Substitutions in a minibinder against an archaeal TrmB C-terminal domain-containing protein

The target was an archaeal protein annotated as containing the C-terminal domain of the transcription regulator TrmB.

Target sequence: MVELFPTICGKNLNKQKKSIPDDYTDKNLVVITAFQRWHQELVDNMISNLEQLNVNDTHYIIEVPVVSQLSLLRRMRLDAIMRVGIRDYTIRERTVTVYTDKEEFKQKLGIKNEEEIHWFIVNTPTKSILARGSGVMSIDEITQFIS

The starting design was a helical minibinder of 73 residues: DEEFDKIFMAALTEDEKKVVKLYEDNDTDEVIEQFLAVDKKVRRRLKKKLGEDFANKVFKLGPDFFDYYLANQ

A model of the two together, with the target as the first chain:
């Protein structure tokens, strides 16, 4: 049975609206979801592993902080805090914040907990989930996938 | 949650309201820094005026990067 990636909308840290996966069309997509501030180190480690094996040449790689619905000023404050911590335009571009009902988000994607990062490899033409997992994808796991 | 916005705006000086508006319209790093400086001042004023427990409760109900705001300097 083919599992499909739902349409998820957010804004990146350059204030650009993104529709995931629809806005990522000419390469497949790695989506890394994060629910806690301390997940940032885990996300960075995973991206480092992916880049070490040149996955970024064949896939878009995006980070998705998943945050509850917030008022305007609360969103402005959180966005400002994230942007001062991330100054690089390319990193800001790949960081797409999603303000949503987190229980609904987890249910749509089959995410079981907010204690781990959760990642998805998506065939963008079909929206099918080619692979998924939690935690930092190891070099061995990435090697097996791209082989 | 909309109550936070009302409390925050009520604690601003007129000059600080201009900074909030400027950040809303602009995304330069300079403007981000100005906005965060205003945010710190408002947080201090609320602690002083309304007590630490109330201010912490108000700001604690913020972002779901749970410790992100609280870990901010």
């Amino acid at each position: 049975m083919v599992e499909l990636f739902p349409t998820i909308c957010g804004k990146n840290l350059n204030k650009q609206k993104k529709s995931i996966p629809d806005d990522y069309t000419d390469k497949n997509l790695v989506v890394i979801t994060a629910f806690q501030r301390w997940h940032q180190e885990l996300v960075d480690n995973m991206i480092s592993n992916l880049e070490q094996l040149n996955v970024n040449d064949t896939h878009y790689i995006i980070e998705v902080p998943v945050v509850s619905q917030l008022s305007l000023l609360r969103r402005m404050r959180l966005d400002a805090i994230m942007r001062v911590g991330i100054r690089d335009y390319t990193i800001r571009e790949r960081t797409v914040t999603v303000y949503t009902d987190k229980e609904e988000f987890k249910q749509k994607l089959g995410i079981k907990n907010e204690e781990e990062i959760h990642w998805f490899i998506v065939n963008t033409p079909t929206k099918s989930i080619l692979a998924r997992g939690s935690g930092v994808m190891s070099i061995d796991e990435i090697t097996q996938f791209i082989s | 949650d909309e109550e936070f916005d009302k409390i925050f705006m009520a604690a601003l000086t007129e000059d600080e309201k201009k900074v909030v508006k400027l950040y809303e319209d602009n995304d330069t790093d300079e403007v981000i820094e100005q906005f965060l400086a205003v945010d710190k001042k408002v947080r201090r004023r609320l602690k002083k005026k309304l007590g630490e427990d109330f201010a912490n409760k108000v700001f604690k109900l913020g972002p779901d990067f749970f410790d992100y705001y609280l870990a901010n300097q």

The site centered on the target's helical stretch from L72 to V84, where nonpolar side chains lie among arginines, with K15, R37, R87, R92 and K102 around it. All structures and outcomes here were computed from models of the complex, and none was measured. Each variant was compared with the parent sequence, meaning the best design up to that point.

With D67W+Y68W, binding would probably be compromised. In the binder's C-terminal loop, D67 had made no steady contact, whereas W67 lay against target A34, Q36, R37 and P65. W68 settled on target L78, leaving the R37 that the tyrosine had touched. The added aromatic surface found partners without any predicted benefit, and the parent was kept.

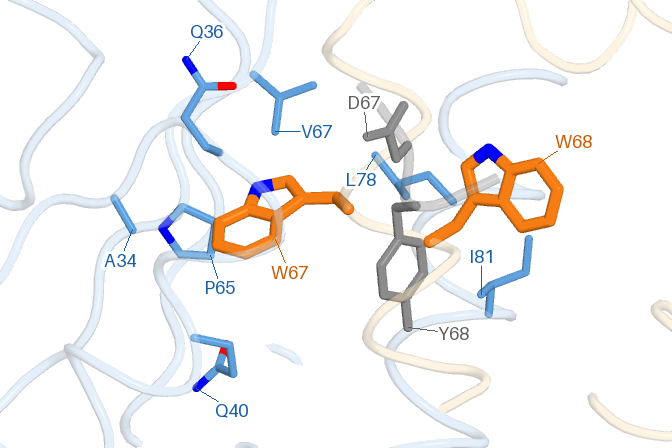
D67W+Y68W near target Q36, P65 and L78, with old side chains in gray, new ones in orange and target residues in blue. Dashes in these pictures mark polar contacts in a single prediction; only those that persist from model to model count as bonds in the text.

According to the prediction, D5N+Y23T bound worse than the parent. In the binder's first helix, N5 preserved the hydrogen bond to target S71 but lost the one to the L73 backbone. In the second helix, Y23 had reached the backbone of target M76 and A80 with hydrogen bonds, while the short threonine only touched M76. Either loss could have mattered.

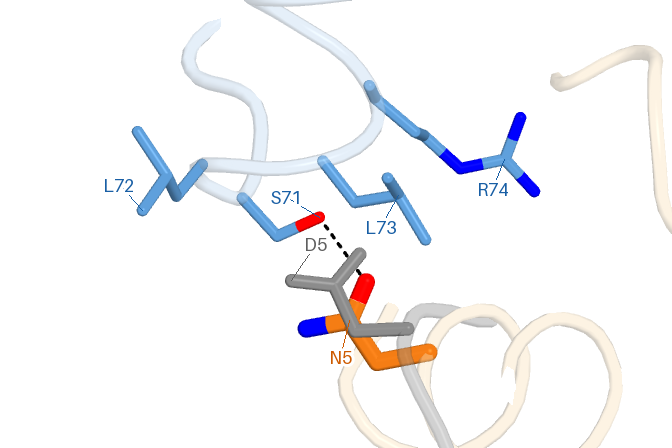
D5N beside target S71, L72, L73 and R74.

For M9F+E24Q, predicted binding moved upward. Binder M9 had rested on target L73, yet F9 made no steady contact, and Q24 sat against target M76 just as the glutamate had. The backbone of binder K57 gained a hydrogen bond to target R74. Removing a charge beside a methionine may have helped, but the contacts offered no clear explanation. Both substitutions entered the parent sequence.

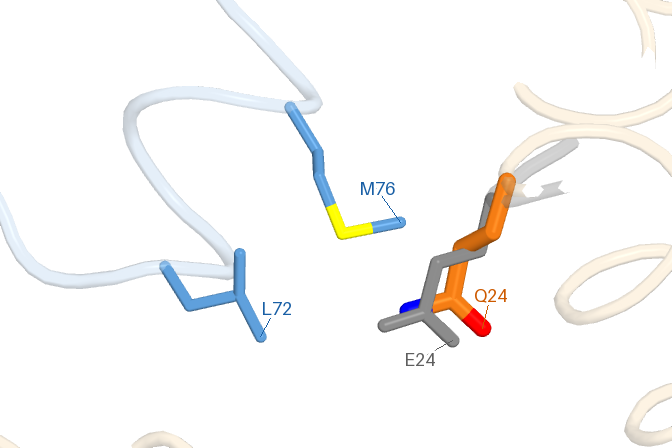
E24Q beside target L72 and M76.

Q73R was a probable wash. The binder's terminal glutamine had had no steady partner, while the arginine formed salt bridges with target D44 and E63 and touched Q40 and I86. It also approached the like-charged target R94, and binder K60 and D64 lost hydrogen bonds. Gains and costs may have canceled, and the parent stood.

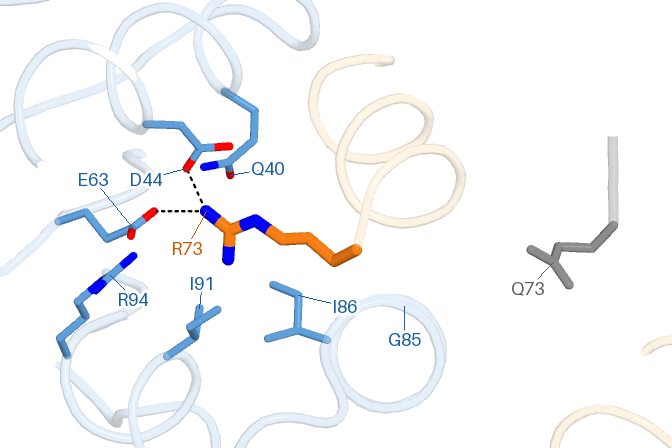
Q73R among target Q40, D44, E63 and R94, with the old binder superposed on the new pose.

Once D5K+F35H was introduced, the predicted interaction weakened sharply, and the binder could not be placed reliably. Binder D5 had hydrogen-bonded to target S71 and the backbone of L72 and L73, at the start of the helix. Exposed backbone NH groups at such a site suit a carboxylate and cannot pair with lysine. Binder F35, in the third helix, had covered target M76, R77 and A80, a job less suited to polar histidine. The blame could not be divided.

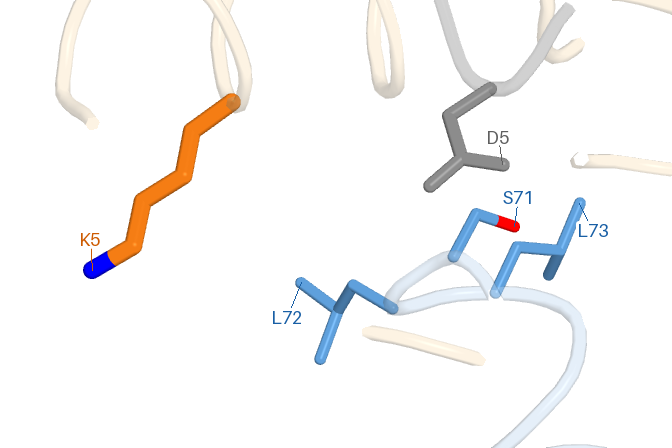
D5K near target S71, L72 and L73, with the variant superposed on the earlier design's pose.

If Q24M were made, binding would probably be untouched. The binder's methionine leaned on target M76 as the glutamine had, suggesting that this contact did not need a more hydrophobic partner. Q24 stayed.

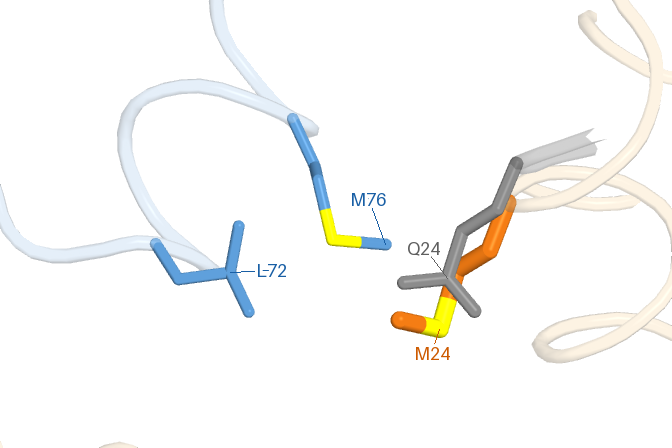
Q24M beside target L72 and M76.

The prediction had F4E+Y23F binding far worse than the parent, with no trustworthy arrangement of the complex. Binder F4 had only grazed target R74 in this parent. Binder Y23, however, had packed against target M76 and A80 and hydrogen-bonded to their backbone. Phenylalanine keeps the ring but lacks the hydroxyl, making Y23F the likelier culprit, although it was not tested alone.

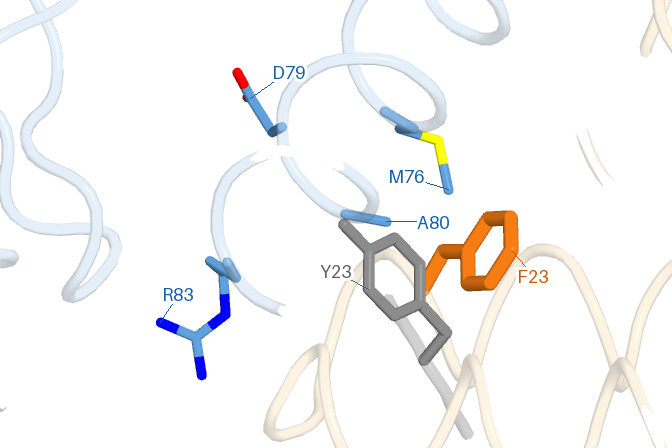
Y23F near target M76, D79, A80 and R83.

With F35M+R43N+F66Y, the predicted direction was steeply downward. Binder M35 only brushed target A80, where the phenylalanine had spanned M76, R77 and A80. Binder Y66 lost the parent's packing on target R37, L78 and M82, and binder position 43 had no steady partner before or after. Aromatic packing thus disappeared in separate places, and either could account for the drop.

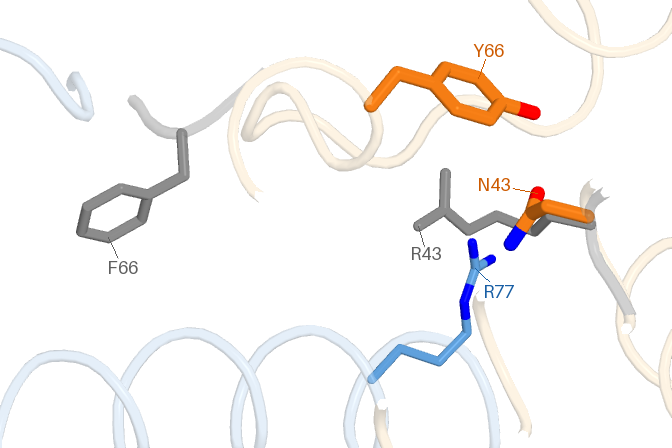
R43N and F66Y with target R77, the old binder superposed on the new pose.

F65K probably made no difference to binding. In the binder's loop, F65 had lain against target F35, Q36, R37, P65 and V67, whereas the lysine scarcely reached Q36. Losing so much contact without penalty suggested that the ring contributed little. The parent was retained.

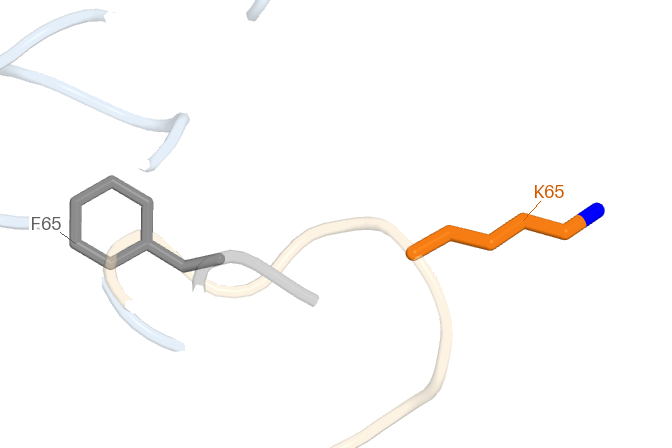
F65K, with the old binder superposed on the new pose and no target residue near enough to draw.

Once D5E was in place, the modeled interaction weakened. The binder's glutamate still hydrogen-bonded to target S71 and the backbone of L72 and L73, although binder D64 lost its bond to the target S68 backbone. Since charge and local hydrogen bonds survived, the contacts explained little. The shorter, less flexible aspartate may simply fit the start of the helix better.

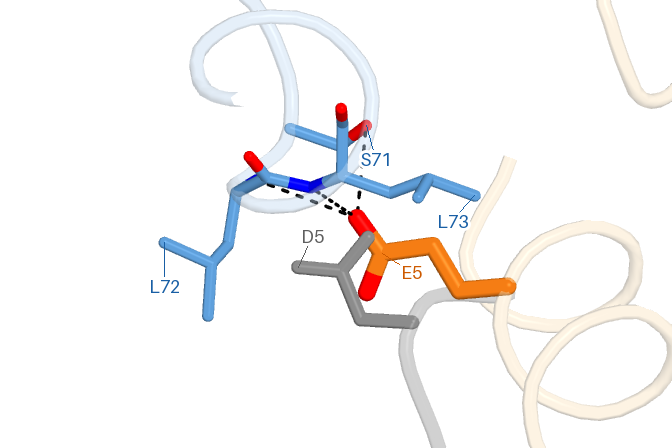
D5E beside target S71, L72 and L73.

With I32L, binding would probably be improved. In the binder's third helix, leucine touched the same target residues as isoleucine, namely A80, R83 and V84. Binder F4 also gained packing on target L73, R74 and R77, though some polar contacts elsewhere vanished. Leucine branches farther from the backbone and favors helices more, so it may have seated this helix better. I32L was carried forward.

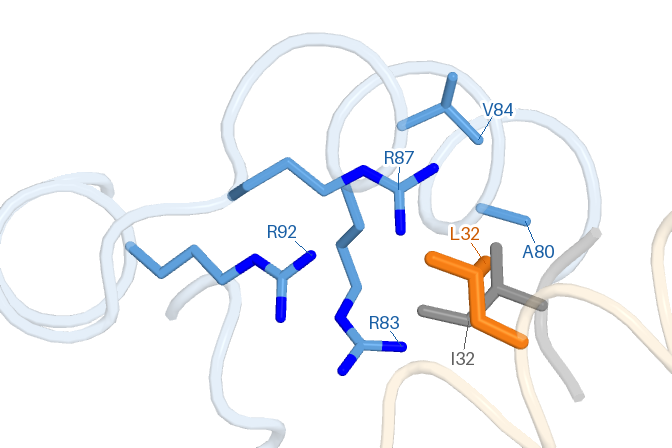
I32L among target A80, R83, V84, R87 and R92.

According to the prediction, D29N bound about as well as the parent. Binder D29, early in the third helix, had formed salt bridges with target R87 and R92, which gave way to a hydrogen bond with R92. A neutral polar group apparently sufficed, perhaps because binder E33 still paired with target R87. D29 remained.

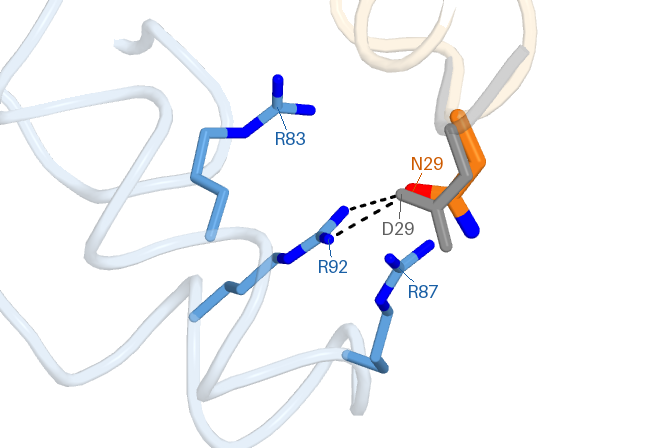
D29N near target R83, R87 and R92.

For F4E+Y69F, predicted binding moved neither up nor down. Binder position 4 traded packing on target L73, R74 and R77 for a salt bridge with R74, while position 69 shifted from target R37 and I81 to L78 and M82. Neither substitution was adopted. That F4E was tolerated here pointed further toward Y23F in the earlier pairing, although the parent and partner substitution differed.

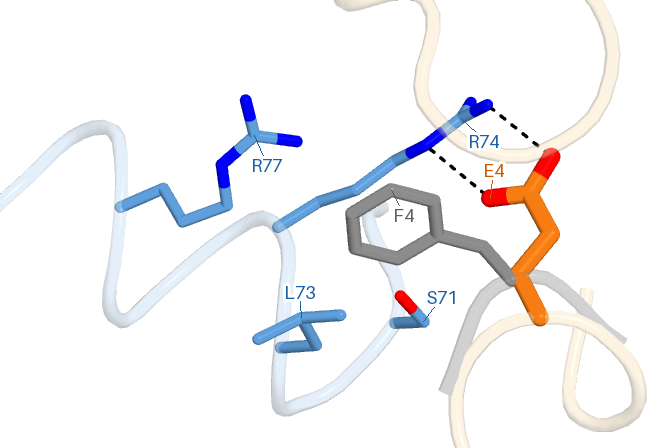
F4E near target S71, L73, R74 and R77.

D1W+Q24L+F59E was a probable impairment. At the binder's N-terminus, W1 merely lay against target R74, giving up the aspartate's salt bridge with it and hydrogen bonds to S71. Binder L24 still touched target M76. In the fourth helix, F59 had packed on target R77, but E59 hardly reached R74 or R77, so opposite charges did not guarantee a salt bridge. Positions 1 and 59 were both plausible causes.

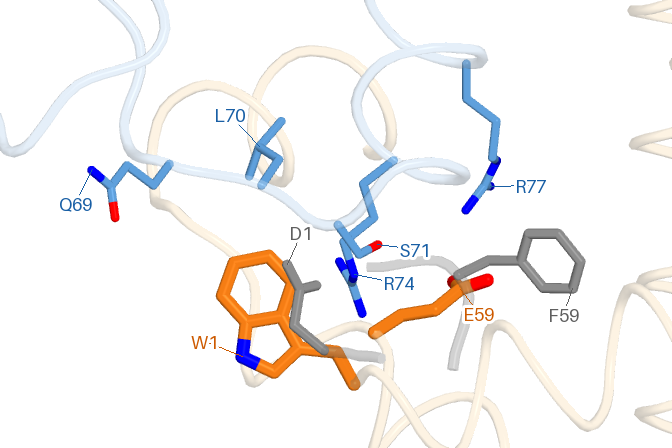
D1W and F59E near target L70, S71, R74 and R77.

Once F35N+D64S+F65L was introduced, predicted binding weakened. Binder N35 kept only a glancing contact with target A80, abandoning M76 and R77. Binder S64 left target V67, and L65 moved from around target Q36 onto V67, L70 and L78. Because position 65 had tolerated lysine, and other variants lacking F35 had also suffered, losing that ring was a reasonable but unproven explanation.

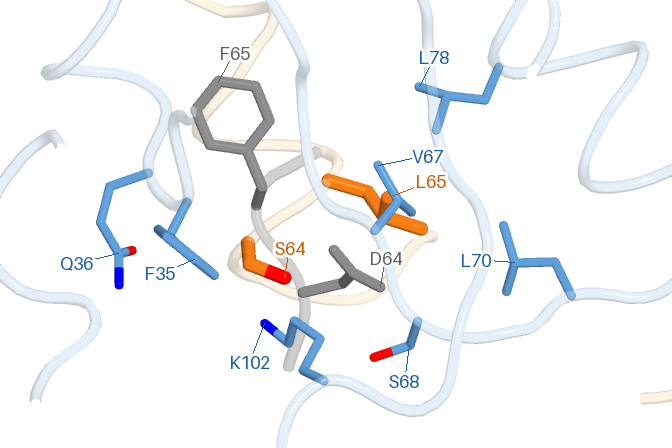
D64S and F65L near target Q36, V67, S68, L70 and L78.

If V58I+Y68E+A71P were made, binding would probably be improved. The backbone hydrogen bond from binder position 58 switched from target R74 to R77, and binder K57 picked up R74. E68 replaced the tyrosine's packing on target R37 with a salt bridge, and P71 rested on target I81, where the alanine had made no steady contact. Charge pairing and added nonpolar contact both suited these partners, but their shares could not be separated. All three joined the parent sequence.

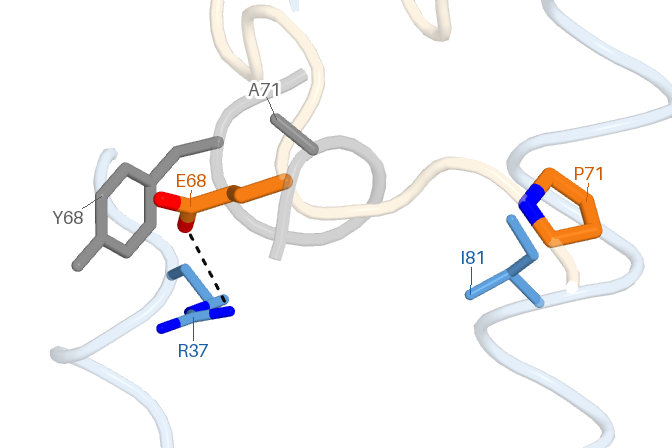
Y68E and A71P beside target R37 and I81, with the old binder superposed on the new pose.

The prediction had N26G binding worse than the parent. Binder N26, between the second and third helices, had only skimmed target K15 and R83, and glycine still skimmed K15. Nearby, however, binder Y23 lost its hydrogen bond to target D79, and the D27 backbone lost its bond to target R83. Glycine may have loosened the loop that positioned these neighbors.

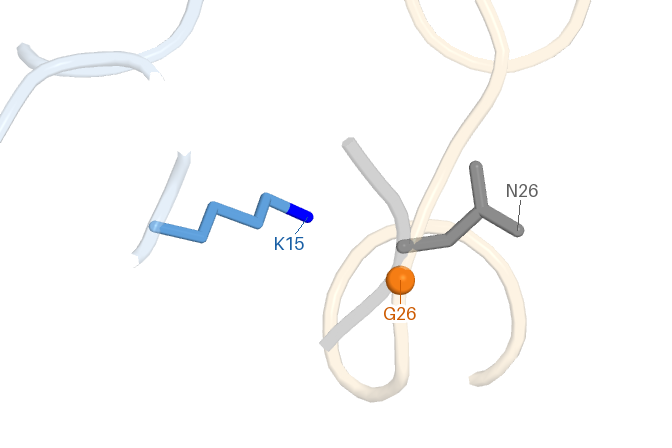
N26G beside target K15.

For I58R, the predicted direction was downward. Binder R58 made no steady contact, the backbone hydrogen bond to target R77 disappeared, and the binder shifted on the target. Its neighbors K57 and F59 lost their hold on target R74 and R77, respectively. A long cationic side chain may be a poor substitute for a compact nonpolar one so near these arginines.

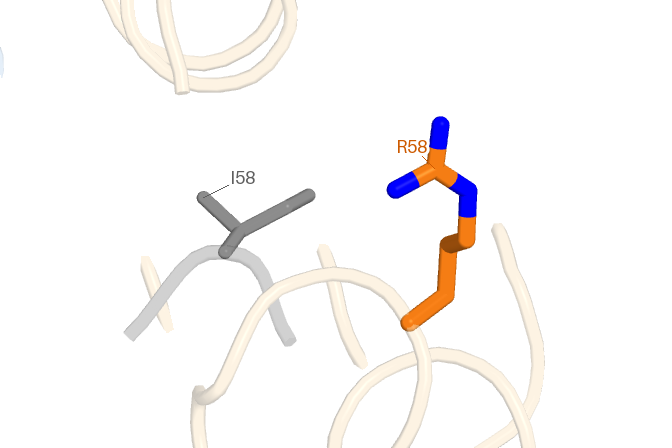
I58R, with the old binder superposed on the new pose and no target residue near enough to draw.

The best design overall carried M9F+E24Q+I32L+V58I+Y68E+A71P. It was predicted to bind far better than the starting design, and its interface was modeled with confidence.

Final sequence: DEEFDKIFFAALTEDEKKVVKLYQDNDTDEVLEQFLAVDKKVRRRLKKKLGEDFANKIFKLGPDFFDEYLPNQ

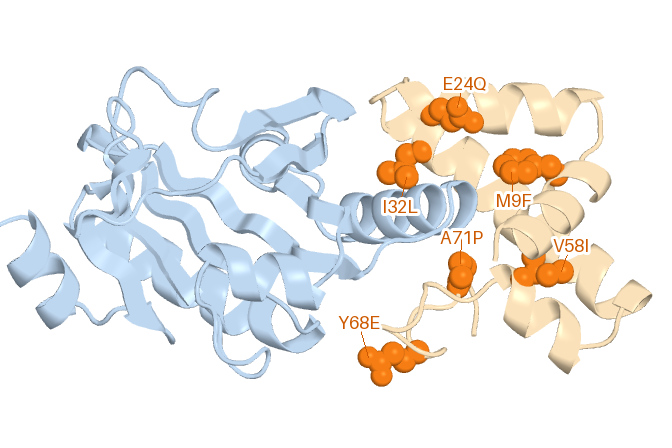
The whole final complex, with the target in pale blue, the binder in pale orange and side chains differing from the start as orange spheres.

The predictions favored a binder that covers the nonpolar face of the target helix and meets the surrounding arginines with acids and backbone hydrogen bonds. Single substitutions gave the firmest guidance: aspartate over glutamate at binder position 5, against target S71 to L73; leucine over isoleucine at 32, against target A80, R83 and V84; asparagine over glycine at 26; and isoleucine over arginine at 58, beside target R77.

Combined substitutions also supported keeping binder Y23, with its hydroxyl, and F35 over target M76 and A80. More tentatively, they favored binder D1 by target R74, F59 on target R77, E68 against target R37 and P71 on target I81. Binder positions 24, 29, 65 and 73 each accepted a different side chain with little predicted effect. The changes to avoid were those that replaced D5, stripped the hydroxyl from Y23, removed the F35 ring, put glycine at 26 or placed a positive charge at 58.